The target is the regulatory protein SoxS from Alphaproteobacteria.

Target sequence: MRRLNVAGALVGSALLAGLSALPTPGTAAELIMVEQPGCSWCMVWNEEIGVAYPKTDEGKRAPLRRVDITDGWPEDLDNIQRERLTPTFILLEDGEEIARLRGYPGEHFFWPLLSDMLEQLEEHRKSGS

Starting minibinder: RYLEYSFFAGFPDGDDDELEAFLEKNRELFMRYFRKKGLSDEEAERRFREMLEYIRRRKRERQ

Predicted starting complex, target first:
Amino acid sequence: MRRLNVAGALVGSALLAGLSALPTPGTAAELIMVEQPGCSWCMVWNEEIGVAYPKTDEGKRAPLRRVDITDGWPEDLDNIQRERLTPTFILLEDGEEIARLRGYPGEHFFWPLLSDMLEQLEEHRKSGS
Amino acid sequence: RYLEYSFFAGFPDGDDDELEAFLEKNRELFMRYFRKKGLSDEEAERRFREMLEYIRRRKRERQ
């Protein structure tokens, strides 16, 4: 009789799998930074924003991907309008452009603008369902 | 759906006039941001005015 509860307890091991199925909603968002060597405002962004960006909530929601225009435009971004103004920030979701910020207007503007872009991403996700 | 902002103030002497105009035109964008950060309407209004004054001060310092 007690040996039959072994099957139930082992099926309870499937509960661990069920619990582990929740950690990530699976965001495929990324923030493209279009940059180049010698770009003064790119250097300002690196100092004011870039050092902390990976640790911020925004940086975790949309991890940074740098694209140096002197290396050519990446093939996986061929569907995205090429950009020559540096820095430019492009918010992507599954390879689709959601928003673009051309230029760096300073840190006091960057965070509110990025927040607005991330709101647009959330609206896109709701509309796409 | 598609959202684009463009600033040519990517240069050190950039368009503070452009930034000021953008701030004035897009007040609600910044107010939403401040409220999302937990500021009251009064605190958000104060922070918005501080941003305007920051830009206006930079313009004066360049003249």

Every structure here is predicted, and every binding outcome is inferred from those models rather than measured.

## Round 1: L3→A and F22→Q

In the binder's strand, L3 pairs its backbone with target I98 and R100 and nestles against A99, D116, M117 and Q120. F22, in binder helix 1, touches target F109 and L113.

The variant is a much poorer predicted binder, so the starting design remains the parent. A3 keeps only the backbone pairing, and Q22 makes no stable contact. Losing hydrophobic bulk at both sites is the likely cause, though their shares can't be separated.

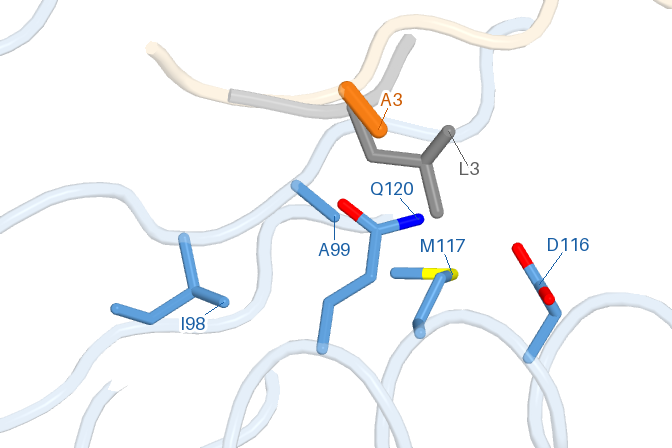
L3→A beside target I98, A99, D116, M117 and Q120, with the old side chain gray, the new one orange and target residues blue. Here and below, any dashes link polar atoms that lie close in one sampled model; only those that persist from model to model count as bonds in the text.

## Round 2: S6→P and F7→H

Further along the binder's strand, S6 hydrogen bonds to target R102. Binder F7 pairs with the R102 backbone and rests on target L101, P105 and L113.

This gives a poorer predicted binder and is dropped. P6 only grazes R102, while H7 lies against target L85 and R102 without backbone pairing. Proline probably distorts the strand, and the more polar histidine may suit the hydrophobic patch less well.

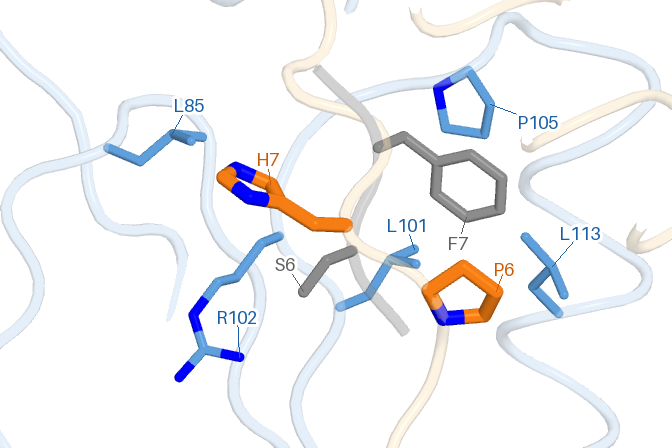
S6→P and F7→H with target L85, L101, R102, P105 and L113.

## Round 3: R1→Q and G10→P

Both binder loop residues hydrogen bond through their backbones, R1 to target Q120 and G10 to target W41.

The result is a better predicted binder and becomes the parent. Both bonds give way to glancing contacts, but binder F11 now settles against target S40 and W41. Proline may stiffen the loop in a useful shape, although R1→Q could also contribute.

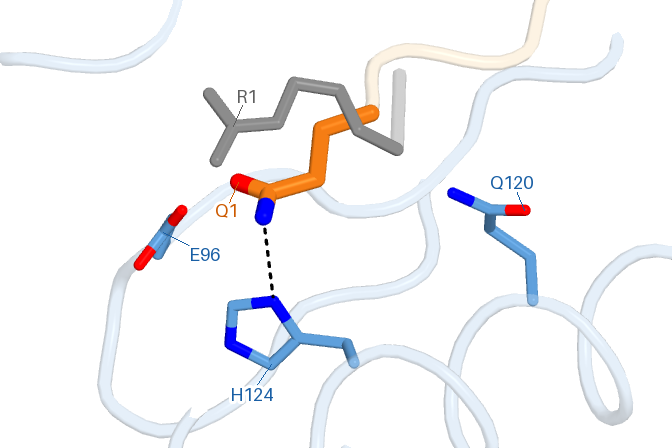
R1→Q near target E96, Q120 and H124.

## Round 4: L19→Q and Y33→H

In binder helix 1, L19 touches target P105 and F109, and Y33 lies against target W111, P112 and S115.

Together these substitutions make a far poorer predicted binder, and neither is kept. The model cannot place the variant reliably, so there are no new contacts to read. A polar glutamine facing a hydrophobic surface is one plausible problem.

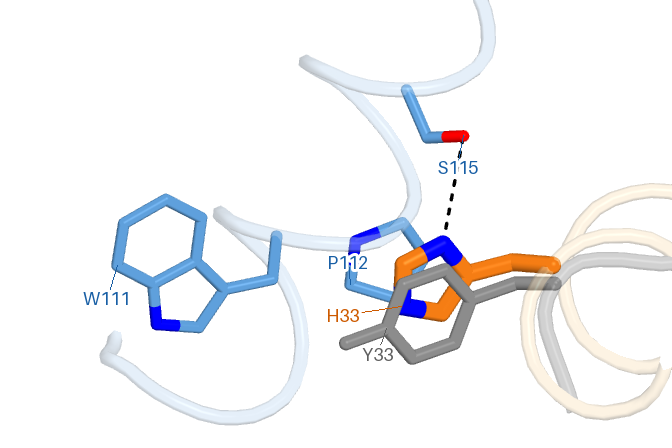
Y33→H with target W111, P112 and S115.

## Round 5: L3→V and Y33→H

Binder L3 reaches target A99, D116, M117 and Q120, while binder Y33 covers target W111, P112 and S115.

The parent stays, as this is a poorer predicted binder. H33 preserves the tyrosine's contacts, but V3 retains only its contact with Q120 and its backbone bond to target R100. That points toward valine's shorter reach as the cost.

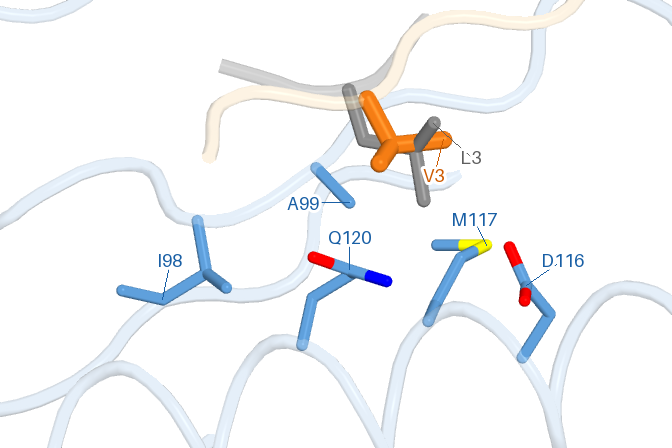
L3→V among target I98, A99, D116, M117 and Q120.

## Round 6: L3→V and L29→I

The same substitution at binder L3, beside target A99 and M117, now comes with one at L29, which meets target P112 and D116 from helix 1.

A poorer predicted binder results and is set aside. V3 sheds the same contacts as before, and I29 loses P112. Both replacements branch close to the backbone, which may keep them from filling the space leucine does.

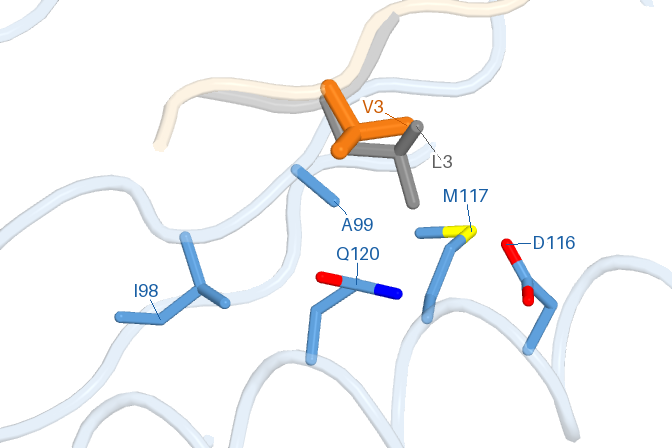
L3→V with target I98, A99, D116, M117 and Q120.

## Round 7: E4→D and Y5→L

Binder strand residue E4 only brushes target R100 and R102. Its neighbor Y5 pairs with their backbones, contacts target L101 and L113, and hydrogen bonds to D116.

This variant is a much poorer predicted binder and goes no further. D4 stays marginal. L5 keeps the hydrophobic contacts but loses the hydrogen bonds, and binder L3 loosens too. Tyrosine's ring and hydroxyl probably help seat the whole strand.

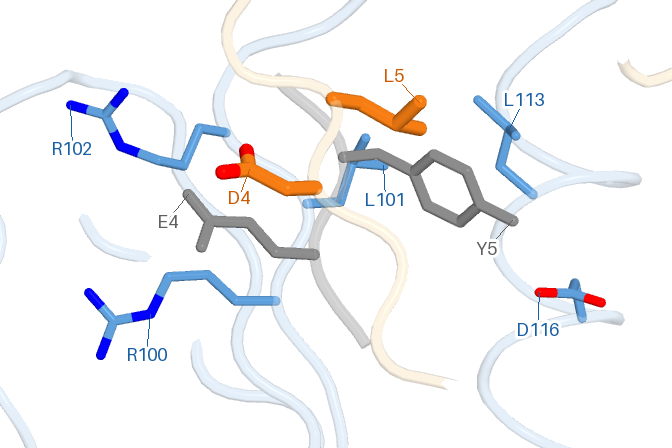
E4→D and Y5→L with target R100, L101, R102, L113 and D116.

## Round 8: L19→V and R32→N

Along binder helix 1, L19 contacts target P105 and F109, and R32 forms salt bridges with target D116 and E119.

The pair yields a far poorer predicted binder, leaving the parent unchanged. V19 reaches only F109, and N32 has no lasting partner. A short, neutral asparagine cannot replace the salt bridges, which likely adds to the loss of leucine's reach.

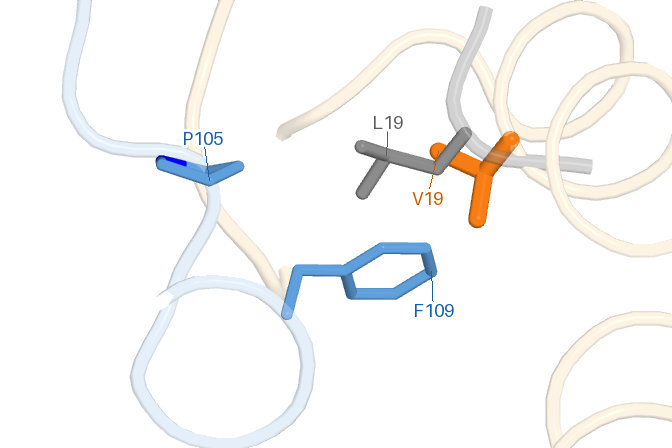
L19→V beside target P105 and F109.

## Round 9: F11→G and R49→Q

Binder loop residue F11 rests on target S40, W41 and V44. R49, in binder helix 2, has no consistent target contact.

The variant is a comparable predicted binder, and the parent is retained. G11 just skims W41, Q49 stays off the interface, and binder A9 loses its backbone bond to W41. The phenyl ring apparently adds little in this version of the loop.

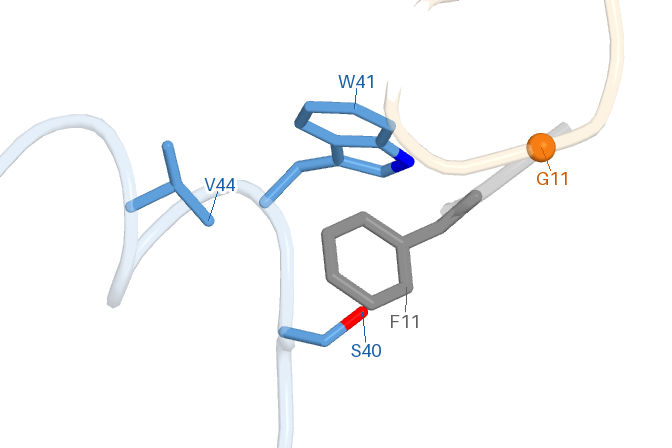
F11→G with target S40, W41 and V44.

## Round 10: F11→G and E24→L

Binder F11 again gives up the ring that meets target S40, W41 and V44. E24, in binder helix 1, has no regular partner on the target.

This is neither a better nor a poorer predicted binder, and it isn't adopted. L24 makes no stable contact and G11 hardly reaches W41. Binder P12 now leans on W41, perhaps offsetting the lost loop contacts.

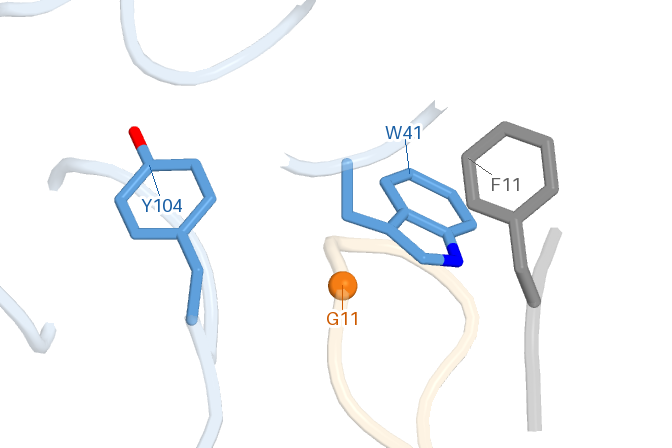
F11→G near target W41 and Y104, with the old binder overlaid on the new pose.

## Round 11: Y5→N and F11→T

Binder Y5 ties the strand to target R100, L101, R102, L113 and D116, while binder F11 touches target S40, W41 and V44.

The outcome is a much poorer predicted binder, which is discarded. The pose shifts: N5 keeps backbone pairing with R100 but moves against target Q120, and binder F7 and A9 now pair with R100 and R102, respectively. T11 contacts only W41. Since losing the F11 ring was tolerated earlier, the missing tyrosine is the likelier reason the strand slips.

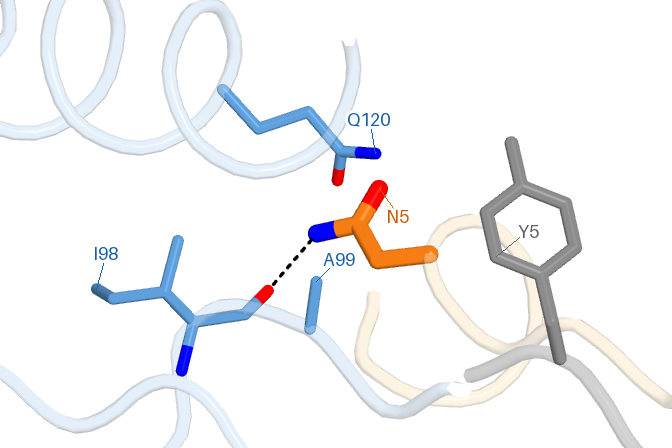
Y5→N near target I98, A99 and Q120, with the old binder overlaid on the new pose.

## Round 12: A9→P and Y33→H

In the binder's loop, A9 makes a backbone hydrogen bond to target W41. Binder Y33 sits against target W111, P112 and S115.

This combination is a better predicted binder and takes over as parent. H33 keeps those contacts and adds a hydrogen bond to S115, while P9 rests against W41. Binder F8 gains target W41 and G103, binder E4 forms a salt bridge with target R102, and binder F11 leaves target S40 and W41. A stiffer, rearranged loop and the histidine's new bond may both help.

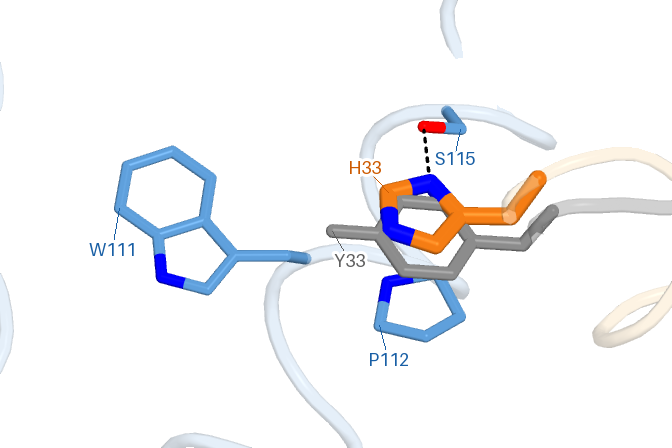
Y33→H beside target W111, P112 and S115.

## Round 13: R32→G and M51→T

Binder R32 pairs its charge with target D116 and E119. From binder helix 2, M51 contacts target H108 and F109.

The variant is dropped as a far poorer predicted binder. No dependable pose emerges, so the explanation rests on chemistry: glycine removes the charge and may weaken the helix, and threonine lacks methionine's hydrophobic reach.

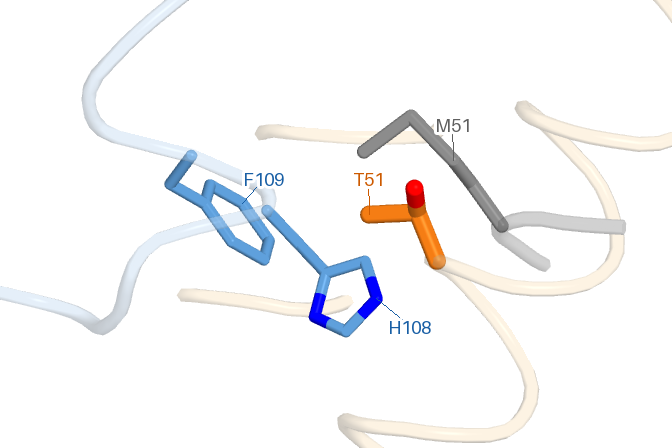
M51→T with target H108 and F109.

## Round 14: L3→V and L19→Q

In this parent, binder L3 still fits against target A99, D116, M117 and Q120, and binder L19 touches target F109.

These substitutions produce a much poorer predicted binder and are not carried forward. The binder shifts, with V3 holding only its backbone bond to target R100 and Q19 hydrogen bonding to target Q36. Weakening both hydrophobic anchors probably lets it drift.

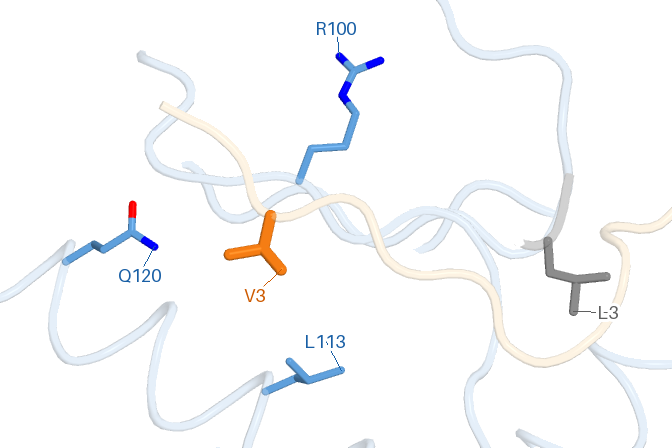
L3→V near target R100, L113 and Q120, with the old binder overlaid on the new pose.

## Round 15: L3→V and S6→T

Both sites are in the binder's strand, where L3 contacts target A99, D116, M117 and Q120, and S6 now only grazes target R102.

Compared with the parent, which stays, this is a far poorer predicted binder. V3 keeps its backbone pairing but otherwise meets only Q120. T6 presses against R102, while binder F8 loses target W41, R102 and G103. Threonine may disturb the nearby loop, compounding the loss at position 3.

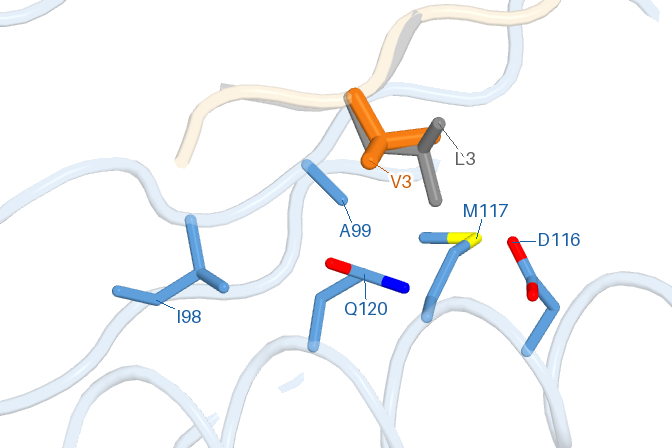
L3→V beside target I98, A99, D116, M117 and Q120.

## Round 16: L19→Q and L29→I

Binder helix 1 presents L19 to target F109, and L29 to target P112 and D116.

The change makes a much poorer predicted binder and is rejected. Q19 scarcely reaches F109 and I29 loses P112, while the binder's strand and loop also shed contacts. The helix seems to depend on well-fitted hydrophobic side chains along this face.

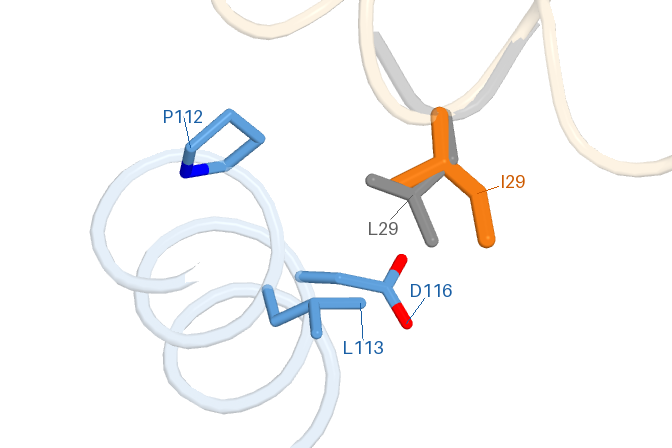
L29→I with target P112, L113 and D116.

## Round 17: P10→D and H33→Y

Binder P10 lies against target W41 and Y104. Binder H33, here returned to tyrosine, contacts target W111 and P112 and hydrogen bonds to S115.

This is a poorer predicted binder, so P10 and H33 remain. D10 only brushes W41, Y33 keeps the packing without the hydrogen bond, and binder F8 loses target W41 and L85. A looser loop, the missing bond or both could be responsible.

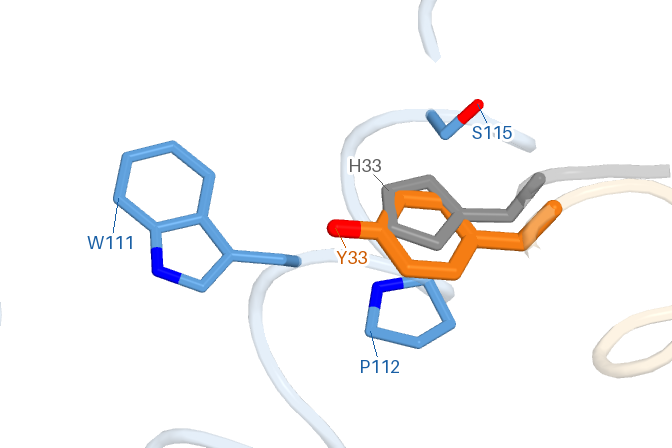
H33→Y with target W111, P112 and S115.

## Round 18: K36→D and I55→A

K36, in binder helix 1, forms a salt bridge with target E119. I55, in binder helix 2, touches target F109.

A far poorer predicted binder comes out, and the parent stands. Its placement is too uncertain to assign contacts. Aspartate would plausibly repel E119, and alanine would leave F109 less covered.

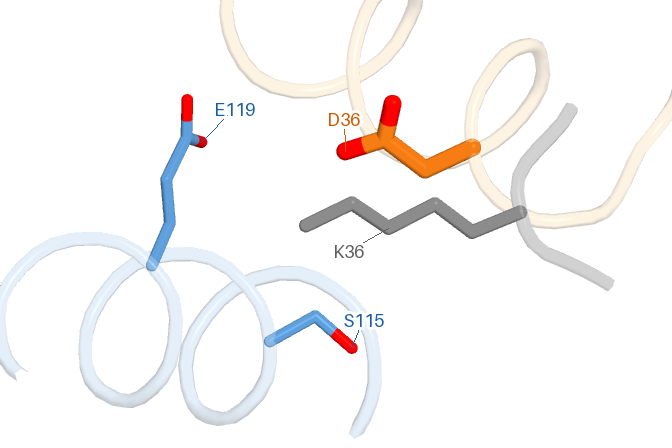
K36→D near target S115 and E119.

## Round 19: P12→R and F30→M

Binder loop residue P12 lightly touches target W41 and V44, while F30 in binder helix 1 sits against target F109 and P112.

The variant is a much poorer predicted binder and is not kept. Without a trustworthy pose, contacts can't explain why. Losing the aromatic ring or freeing the loop could each matter.

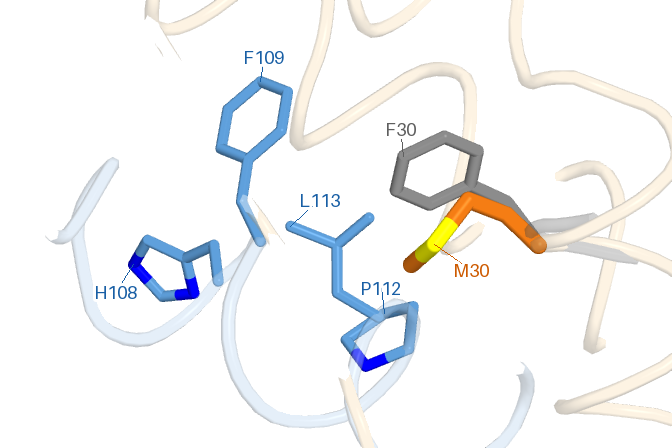
F30→M with target H108, F109, P112 and L113, the variant overlaid on the parent's pose.

## The final design

The best design overall comes from round 12. It carries R1→Q, A9→P, G10→P and Y33→H, has a confidently modelled interface, and is a far better predicted binder than the start.

Final sequence: QYLEYSFFPPFPDGDDDELEAFLEKNRELFMRHFRKKGLSDEEAERRFREMLEYIRRRKRERQ

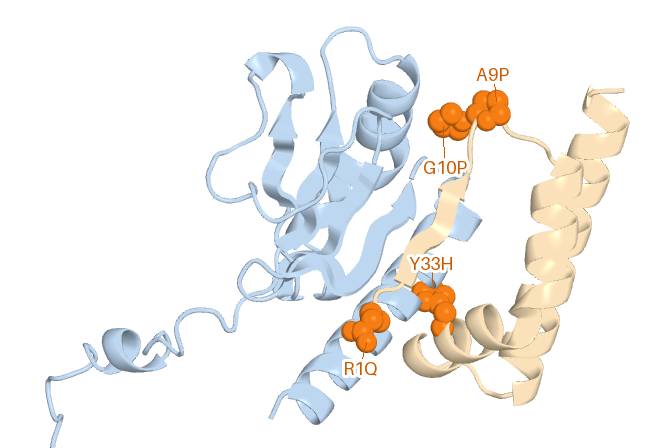
The final complex, with the target pale blue, the binder pale orange and side chains that differ from the start as orange spheres.

## What SoxS wants from a binder

Substitutions always came in pairs, so preferences at single positions are inferences. The predictions favor a binder strand paired with the backbone of target I98, R100 and R102 and secured by large side chains. That means leucine at 3 to reach target A99 and M117, tyrosine at 5 to cover target L101 and L113 while bonding to D116, and phenylalanine at 7.

Around target F109, P112 and L113, they favor hydrophobic bulk from binder L19, F22, L29, F30, M51 and I55. Beside that patch, binder R32 and K36 supply long, positive side chains for the acidic target residues D116 and E119. Histidine at binder position 33 can bond to target S115, though it accompanies a gain only alongside A9→P.

Near target W41, the models prefer prolines at binder positions 9 and 10. Binder positions 24 and 49 appear tolerant. So does F11 in the earlier loop, but in the final design it contacts target V44, E48 and Y104 through G106, and its removal there is untested.

The predictions argue against shortening the binder's leucines or swapping them for beta-branched residues, replacing Y5, putting proline in the strand, turning polar groups toward target F109, and removing or reversing the positive charges facing target D116 and E119.